# Reading a nanobody interface on an AMP-binding enzyme C-terminal domain

The target is an AMP-binding enzyme C-terminal domain-containing protein from Paenibacillaceae, and the binder is a 117-residue nanobody. Every structure and every outcome below is computed; none has been measured in the laboratory.

Target sequence: MGCFDQDGYLYLLDRNKDMIIVNGANVYCSEVEAALSKHPLIVEIAVIGTPLPVEGEEVTAVVVLAPGSKLTIGQLQAFVQDRIAPHKIPTRMEIVESLARTSVGKIDKAAIRRPFWAGRTRMIN

Starting design: QVQLVESGGGLVQAGDSLRLSCAASGRTSSTITMGWFRQAPGKERERVASIYLVIGYTDYADSVKGRFTISRDNAKRTLYLQMNTLKPEDTAVYYCAARENGRPYYWGQGTQVTVSS

Computed backbone of the complex, before any changes:
């Protein structure tokens, strides 16, 4: 639940949606995750927003791949291009050995997101 | 390394058209996104247009939609920006940019576009 005044909605509570804003349009991470989870080489996925060098954020797919497999961002984009709208397609991919999890075993997006936003003025989720 | 060289800038009148070119050379096979950015005096650099090379998707800043068109000639490894119906507010140094997955942009040196009223 958030407070609403000029400074009242800073860091009290994030919105109840896991969402990225790309060029003024909303991108729901769960939609992108659902589409990419169908890729046969992707074992686990977390979709997050990460900062662009100049302004704004981009859709980033953080993936764990099947052992011994390789996947390029171009191959990921080609797989998903017919499944979701173009502005929702990840423009960055990070391959990791495992995804951070909470003590109860859920994927911890805040922990995954934090290194990408270090040094920024705002952190979301 | 990717090297980017812009050309086609100049002084034009409001309402005119201008086409910018960006020749890309060096190690270009890893590039997944290219774009045009601009920076007016005293302003921060802003995105003008982007193209995602694998899927061909293009995107534009609201201020230039309907007037500017980004395109690429893959055979020539050249990125273009067609700028129509130019306004004095479009006056800036225009930069070609290229990006590999997760890396900072490579930038050209920029080309000046000046639109007089």
């Amino acid at each position: 639940m958030g407070c609403f005044d000029q400074d009242g909605y800073l860091y009290l509570l994030d919105r109840n949606k896991d969402m990225i804003i790309v060029n003024g349009a909303n991108v729901y991470c769960s939609e992108v995750e659902a589409a990419l989870s169908k890729h046969p080489l992707i074992v686990e996925i977390a979709v997050i927003g990460t900062p662009l060098p100049v302004e704004g954020e981009e859709v980033t797919a953080v993936v764990v791949l099947a052992p011994g497999s390789k996947l390029t961002i171009g191959q990921l984009q080609a797989f998903v291009q017919d499944r979701i709208a173009p502005h929702k397609i990840p423009t960055r991919m990070e391959i990791v050995e495992s995804l951070a999890r909470t003590s109860v075993g859920k994927i911890d997006k805040a922990a995954i997101r934090r290194p990408f936003w270090a040094g920024r003025t705002r952190m979301i989720n | 390394q990717v090297q980017l060289v812009e050309s086609g800038g100049g002084l034009v009148q409001a309402g005119d058209s201008l086409r910018l070119s960006c020749a890309a050379s060096g190690r270009t096979s890893s590039t997944i996104t290219m774009g045009w950015f601009r920076q007016a005096p005293g302003k921060e650099r802003e995105r003008v247009a982007s193209i995602y090379l694998v899927i061909g998707y293009t995107d534009y800043a609201d201020s230039v939609k309907g007037r500017f068109t980004i395109s690429r000639d893959n055979a020539k490894r050249t990125l273009y920006l067609q700028m129509n119906t130019l306004k004095p507010e479009d006056t800036a140094v225009y930069y070609c940019a290229a990006r590999e997955n997760g890396r900072p942009y490579y930038w050209g040196q920029g080309t000046q576009v000046t639109v007089s009223s």

Residues are numbered sequentially along each chain. In the starting model, all three CDRs and part of the nanobody framework meet the target. From CDR1, Ile32 rests against target Ile73. CDR2 brings Tyr52 to target Thr91, Val54 to Gly74, Ile55 to Gln77 and Gln81, and Tyr57 to Pro86, while its Asp59 hydrogen-bonds to target Asn23. In CDR3, Arg99 forms a salt bridge with target Glu58 but lies near the like-charged Arg92. Asn101 touches target Ile73 and hydrogen-bonds to the backbone of Met93, and Tyr105 covers Pro53. Framework residues Phe37 and Trp107 both contact target Val54, and Arg47 hydrogen-bonds to Asn23.

Each variant is compared with the parent, the best design so far, which at first is the starting design.

## 1. Y52N, G102A and Y105Q

This variant combines Y52N in CDR2 with G102A and Y105Q in CDR3. Computed binding goes down sharply, and the parent stays. In the parent, Tyr52 contacts target Thr91, Tyr105 covers target Pro53, and Gly102 only grazes Arg92. The variant's own pose is too uncertain to read. Two aromatic rings give way to smaller polar groups, which probably costs nonpolar contact, though the three substitutions cannot be separated.

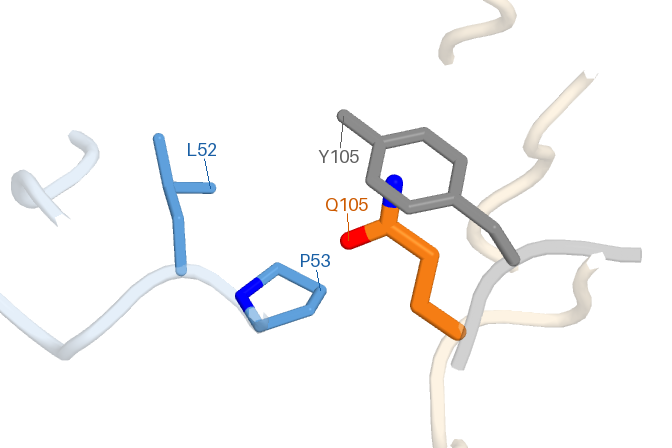
Y105Q near target Leu52 and Pro53, with the old side chain in gray, the new one in orange and target residues in blue. Throughout, dashed lines are the polar contacts of just the one model drawn; the text counts only contacts that most of the models share.

## 2. N101T and Y105M

Two CDR3 substitutions, N101T and Y105M, are made together. The result is a large drop in computed binding, so the parent is kept. Parent Asn101 both touches target Ile73 and hydrogen-bonds to the backbone of Met93; Tyr105 sits on Pro53. Threonine is shorter and lacks the amide, a likely handicap at 101, but Y105M may contribute just as much.

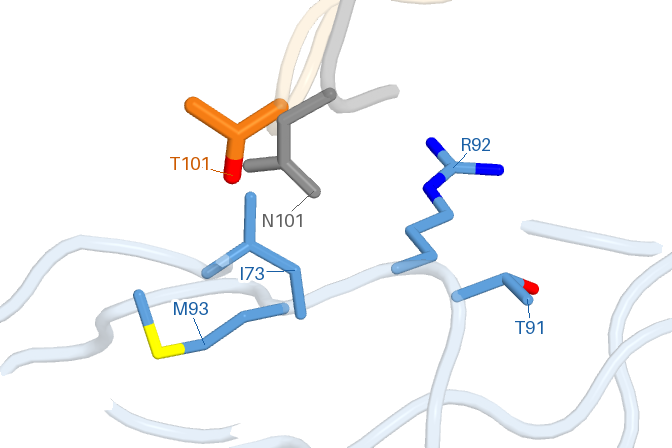
N101T beside target Ile73, Thr91, Arg92 and Met93.

## 3. Y57L

Here Y57L in CDR2 stands alone. Computed binding goes down by a wide margin, and the parent remains unchanged. Tyr57 lies against target Pro86 in the parent, whereas the leucine variant gives no dependable pose. Since leucine is also nonpolar, the loss suggests that the aromatic ring matters here, not just greasiness.

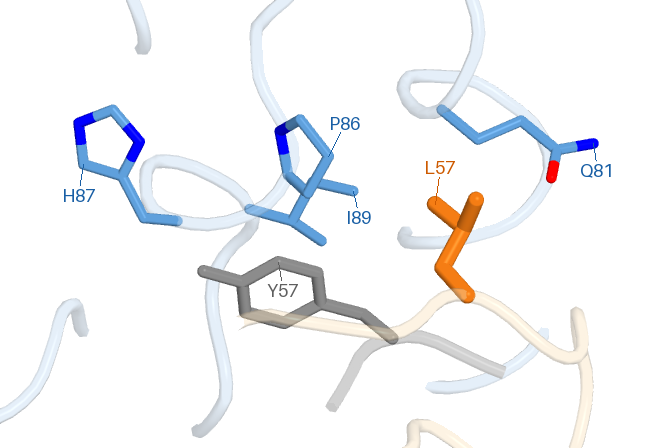
Y57L near target Gln81, Pro86, His87 and Ile89.

## 4. Y52F, D59N and G102D

Y52F and D59N alter CDR2, while G102D alters CDR3. With all three in place, computed binding falls steeply and the parent is retained. Phenylalanine keeps the ring that Tyr52 places by target Thr91 but loses its hydroxyl. Asparagine removes the charge of Asp59, the hydrogen-bonding partner of target Asn23. Gly102 has only a marginal contact with Arg92. Losing polar groups in CDR2 may hurt, but the contacts do not show which substitution is responsible.

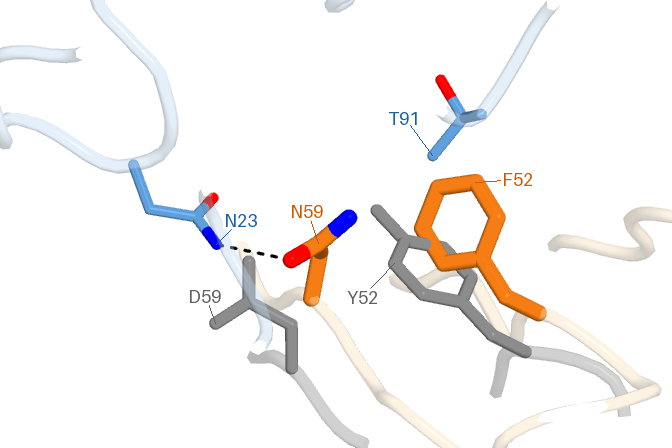
Y52F and D59N with target Asn23 and Thr91.

## 5. I55S and R99P

I55S in CDR2 is paired with R99P in CDR3. Down goes computed binding, again by a large amount, and the parent holds. Ile55 contacts target Gln77 and Gln81, and Arg99 has its salt bridge to Glu58. Serine offers much less nonpolar surface, and proline has no charge to pair with the glutamate. Either loss could plausibly account for the result.

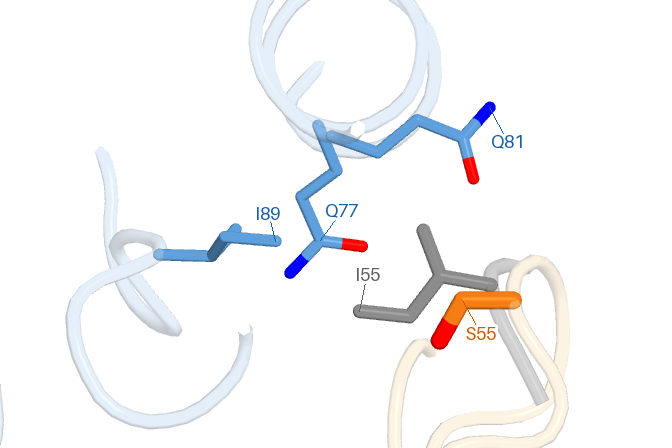
I55S near target Gln77, Gln81 and Ile89, with the variant laid onto the earlier design's pose.

## 6. V54W, Y57Q and R99N

This variant carries V54W and Y57Q in CDR2 plus R99N in CDR3. Computed binding drops sharply; the parent is not replaced. The parent has Val54 against target Gly74, Tyr57 against Pro86, and Arg99 paired with Glu58. The combination adds bulk at 54, removes a ring at 57 and removes a positive charge at 99. Any of these may be costly, and nothing here isolates one.

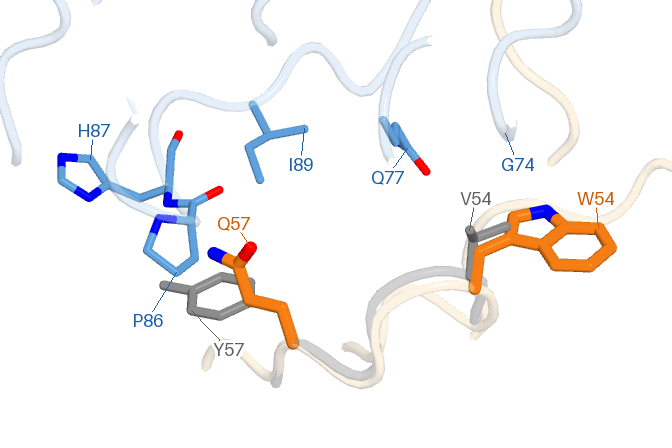
V54W and Y57Q near target Gly74, Gln77, Pro86, His87 and Ile89, laid onto the earlier design's pose.

## 7. Y52N, Y57D and G102D

Y52N and Y57D change two CDR2 tyrosines, and G102D adds an acid in CDR3. The model puts computed binding far below the parent's, so the parent carries on. Tyr52 and Tyr57 meet target Thr91 and Pro86 respectively. Replacing both with small polar or charged groups probably strips away nonpolar contact, with the share due to G102D unknown.

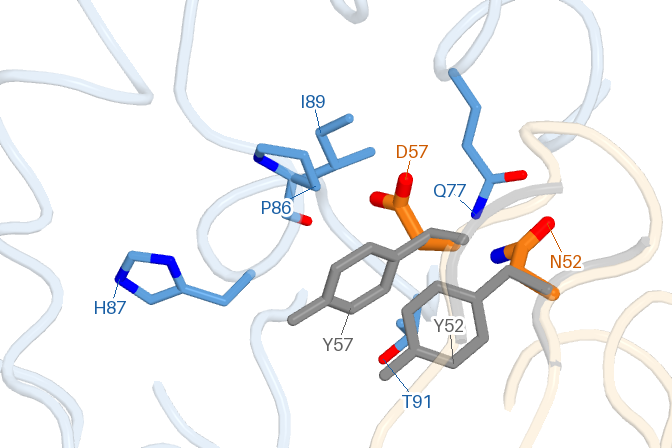
Y57D and Y52N near target Gln77, Pro86, His87, Ile89 and Thr91, laid onto the earlier design's pose.

## 8. N101F

N101F is a single substitution in CDR3. It sends computed binding down sharply, and the parent is kept. Asn101 combines contact with target Ile73 and a side-chain hydrogen bond to the backbone of Met93. Phenylalanine can offer nonpolar contact but cannot make that hydrogen bond, a likely reason for the loss.

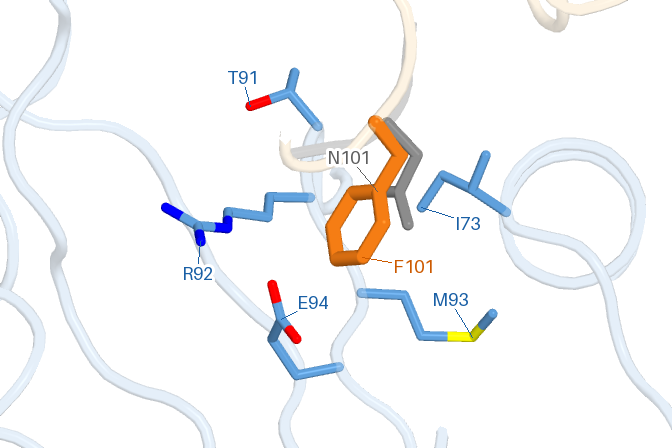
N101F near target Ile73, Thr91, Arg92, Met93 and Glu94, laid onto the earlier design's pose.

## 9. N101W

The same CDR3 position now receives tryptophan, N101W, with nothing else changed. Once more computed binding goes down by a large margin, leaving the parent in place. Asparagine's contacts with target Ile73 and the Met93 backbone are the ones at stake. Tryptophan is far larger, so the compact amide is probably hard to replace with a bulky ring.

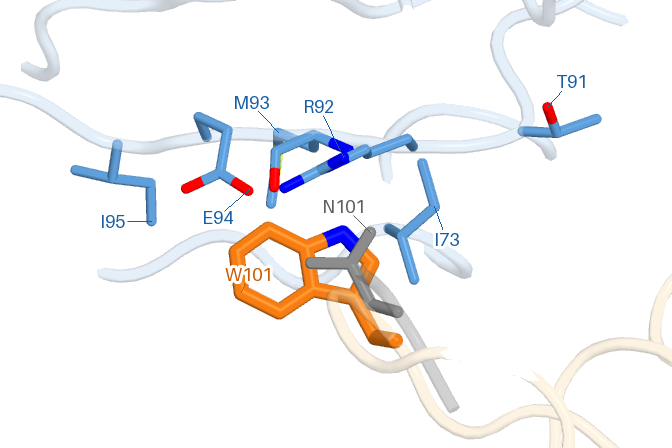
N101W near target Ile73, Thr91, Arg92, Met93, Glu94 and Ile95, laid onto the earlier design's pose.

## 10. I32L, Y52Q and Y105R

One substitution falls in each CDR: I32L, Y52Q and Y105R. Together they produce a steep fall in computed binding, and the parent stands. Its Ile32, Tyr52 and Tyr105 contact target Ile73, Thr91 and Pro53. I32L is conservative, while the other two exchange aromatic rings for polar or charged chains. That loss of aromatic surface is the likelier problem, but this variant cannot prove it.

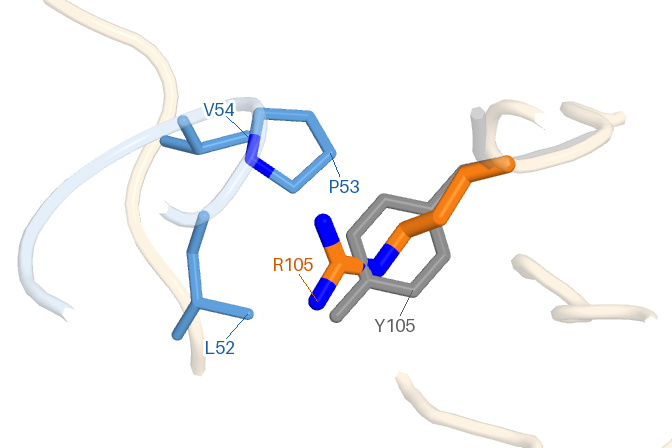
Y105R near target Leu52, Pro53 and Val54, laid onto the earlier design's pose.

## 11. I32Y, Y52T and Y57S

I32Y changes CDR1, and Y52T and Y57S change CDR2. Computed binding again goes down sharply, with no change of parent. Ile32 sits on target Ile73, Tyr52 on Thr91 and Tyr57 on Pro86. The variant enlarges the first side chain and shrinks the other two; loss of the two rings may dominate, but the effects remain entangled.

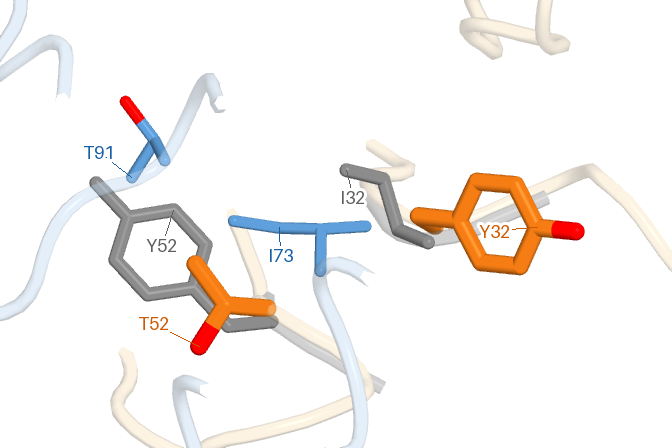
I32Y and Y52T near target Ile73 and Thr91, laid onto the earlier design's pose.

## 12. Y52H, I55L and D59Q

All three substitutions, Y52H, I55L and D59Q, lie in CDR2. A large decrease in computed binding follows, and the parent is retained. Tyr52 touches target Thr91, Ile55 touches Gln77 and Gln81, and Asp59 hydrogen-bonds to Asn23. Histidine is a smaller, more polar ring, and glutamine lacks aspartate's charge. Either change could matter, whereas I55L is chemically mild.

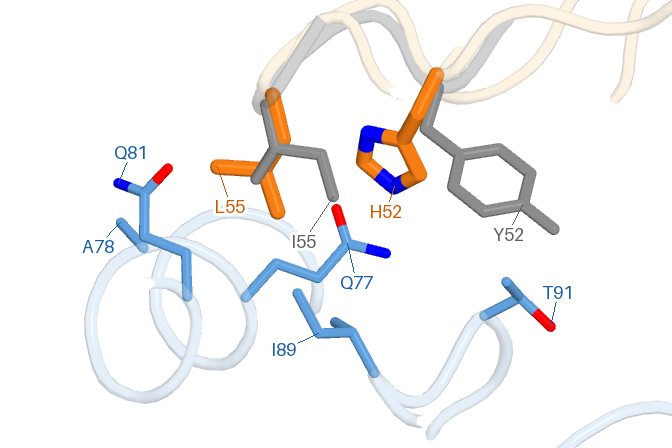
Y52H and I55L near target Gln77, Ala78, Gln81, Ile89 and Thr91, laid onto the earlier design's pose.

## 13. S30G, G56K and R103Q

S30G, G56K and R103Q place one substitution in each CDR. Computed binding goes up, and this variant becomes the parent. None of the three original residues has a steady target contact; afterward, only Gln103 comes near, lightly meeting Pro53. Elsewhere, binder Arg99 gains contact with target Pro53, while Ile55 loses Gln81. These small shifts do not clearly explain the gain or assign it to one substitution.

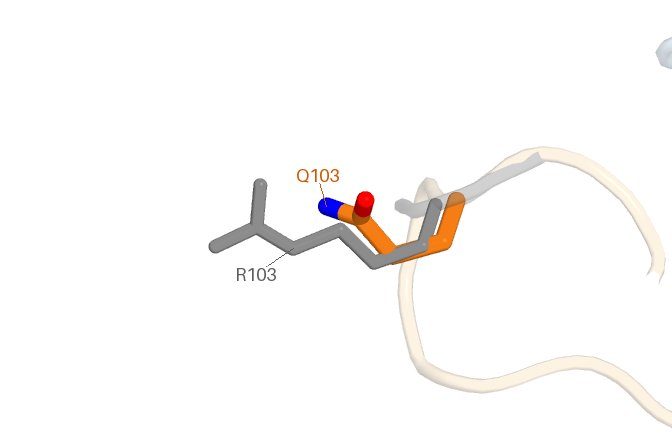
R103Q, with no target residue close enough to be drawn.

## 14. Y105R

Y105R is now tested by itself on the new parent. Computed binding goes down sharply, so that parent is kept. Its Tyr105 contacts target Pro53 and Val54, a largely nonpolar patch. Arginine gives up the aromatic ring and brings a charge, which probably suits that patch poorly in this background.

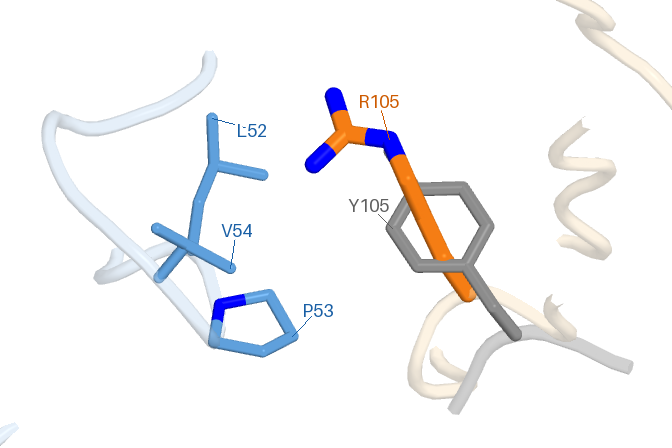
Y105R near target Leu52, Pro53 and Val54.

## 15. I32L and Y57E

I32L in CDR1 is joined by Y57E in CDR2. The pair brings computed binding down by a large amount, and the parent survives. Ile32 meets target Ile73; Tyr57 now touches both Pro86 and His87. Glutamate replaces a ring with a negative charge, the more drastic of the two changes and the likelier cause, though I32L is not cleared.

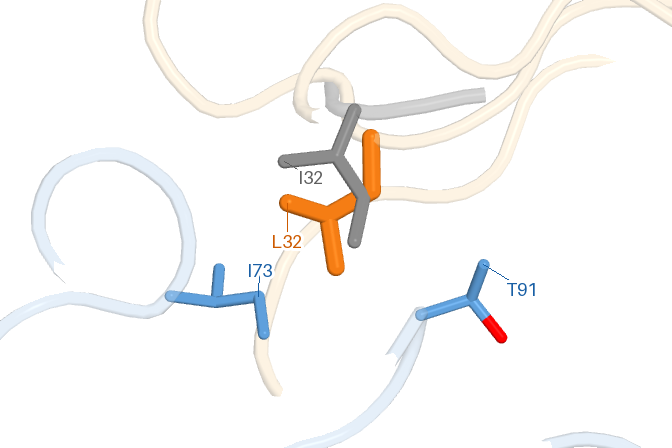
I32L near target Ile73 and Thr91, laid onto the earlier design's pose.

## 16. T31I

T31I is a lone CDR1 substitution. Computed binding goes up, making this variant the new parent. Neither Thr31 nor Ile31 holds a steady contact with the target, so the interface offers no direct explanation.

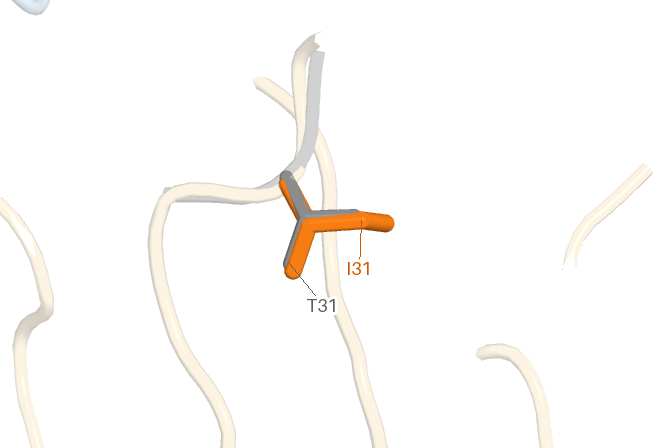
T31I, with no target residue close enough to be drawn.

## 17. Y52S

Y52S tests one CDR2 position in isolation. Computed binding goes down sharply, and the parent remains. Tyr52 contacts target Thr91; serine is much smaller and has no ring, so it probably cannot fill the same space. Here the loss belongs to position 52 alone.

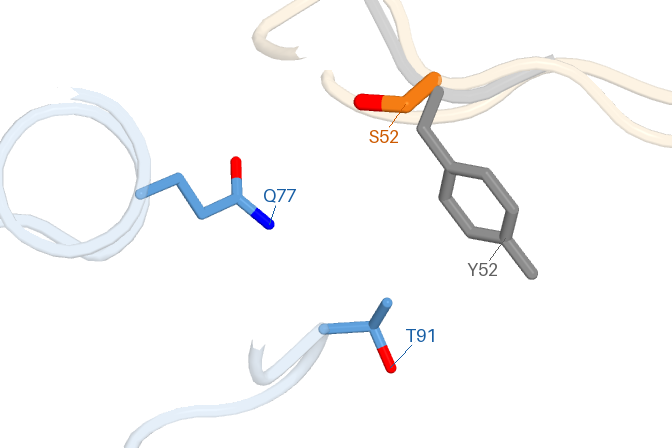
Y52S near target Gln77 and Thr91, laid onto the earlier design's pose.

## 18. T33I and Y105R

T33I in CDR1 is combined with Y105R in CDR3. Computed binding goes up, and the variant replaces the parent. Thr33 had no steady contact, but Ile33 meets target Thr91. Arg105 touches Leu52, hydrogen-bonds to the backbone of Pro53 and forms a salt bridge with Glu55. That opposite-charge pairing likely helps. Binder Phe37 and Arg47 also gain contact with Glu55, and Ile55 regains Gln81; in exchange, Val54 loses Gln77, Tyr57 loses His87 and Arg99 loses Pro53.

Y105R failed alone in an earlier background that lacked both T31I and T33I. Its value therefore appears to depend on context, but which CDR1 change matters is unresolved.

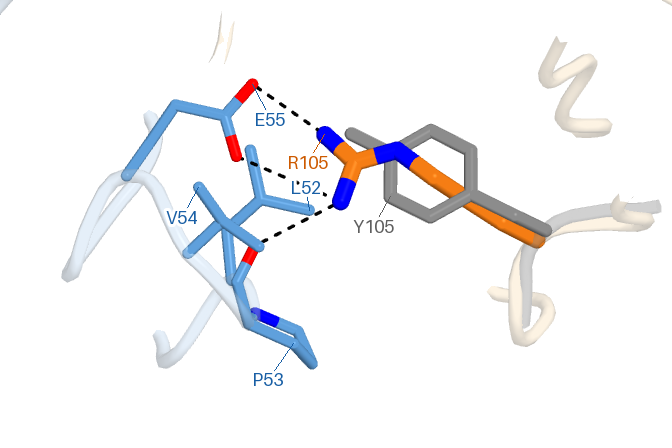
Y105R near target Leu52, Pro53, Val54 and Glu55.

## The final design

The last variant is the best overall, with computed binding far above that of the starting design. It carries S30G, T31I, T33I, G56K, R103Q and Y105R.

Final design: QVQLVESGGGLVQAGDSLRLSCAASGRTSGIIIMGWFRQAPGKERERVASIYLVIKYTDYADSVKGRFTISRDNAKRTLYLQMNTLKPEDTAVYYCAARENGQPRYWGQGTQVTVSS

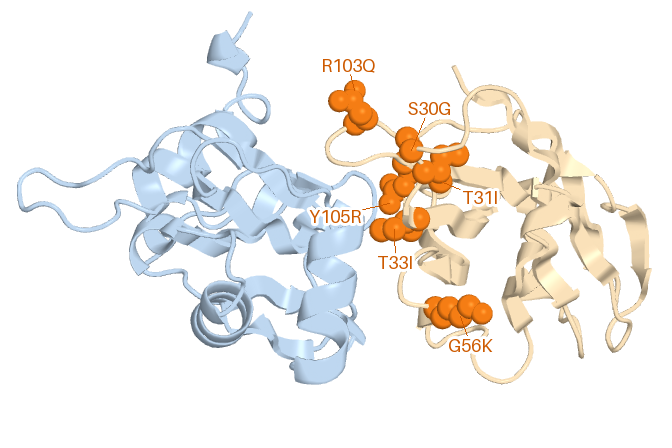
The whole final complex, with the target in pale blue, the binder in pale orange and the side chains that differ from the start as orange spheres.

## What this target wants from a binder

The predictions favor tyrosine at binder positions 52 and 57, facing target Thr91 and Pro86. Y52S and Y57L each fail alone, and no other replacement tried at either position succeeds, though those came in combinations. Asparagine is favored at 101, where it reaches target Ile73 and the Met93 backbone; bulky aromatics there are best avoided.

Evidence is softer elsewhere. Keeping Ile32, Val54 and Ile55 as compact nonpolar contacts, Asp59 near target Asn23, and Arg99 opposite Glu58 fits the predictions, but changes at these positions were never tested alone. Position 105 depends on its surroundings: tyrosine serves the earlier designs, while arginine is favored alongside Ile31 and Ile33, where it pairs with target Glu55. Finally, the gains from S30G, G56K and R103Q together, and from T31I alone, suggest that positions with little or no target contact also deserve attention, even when the contacts cannot say why.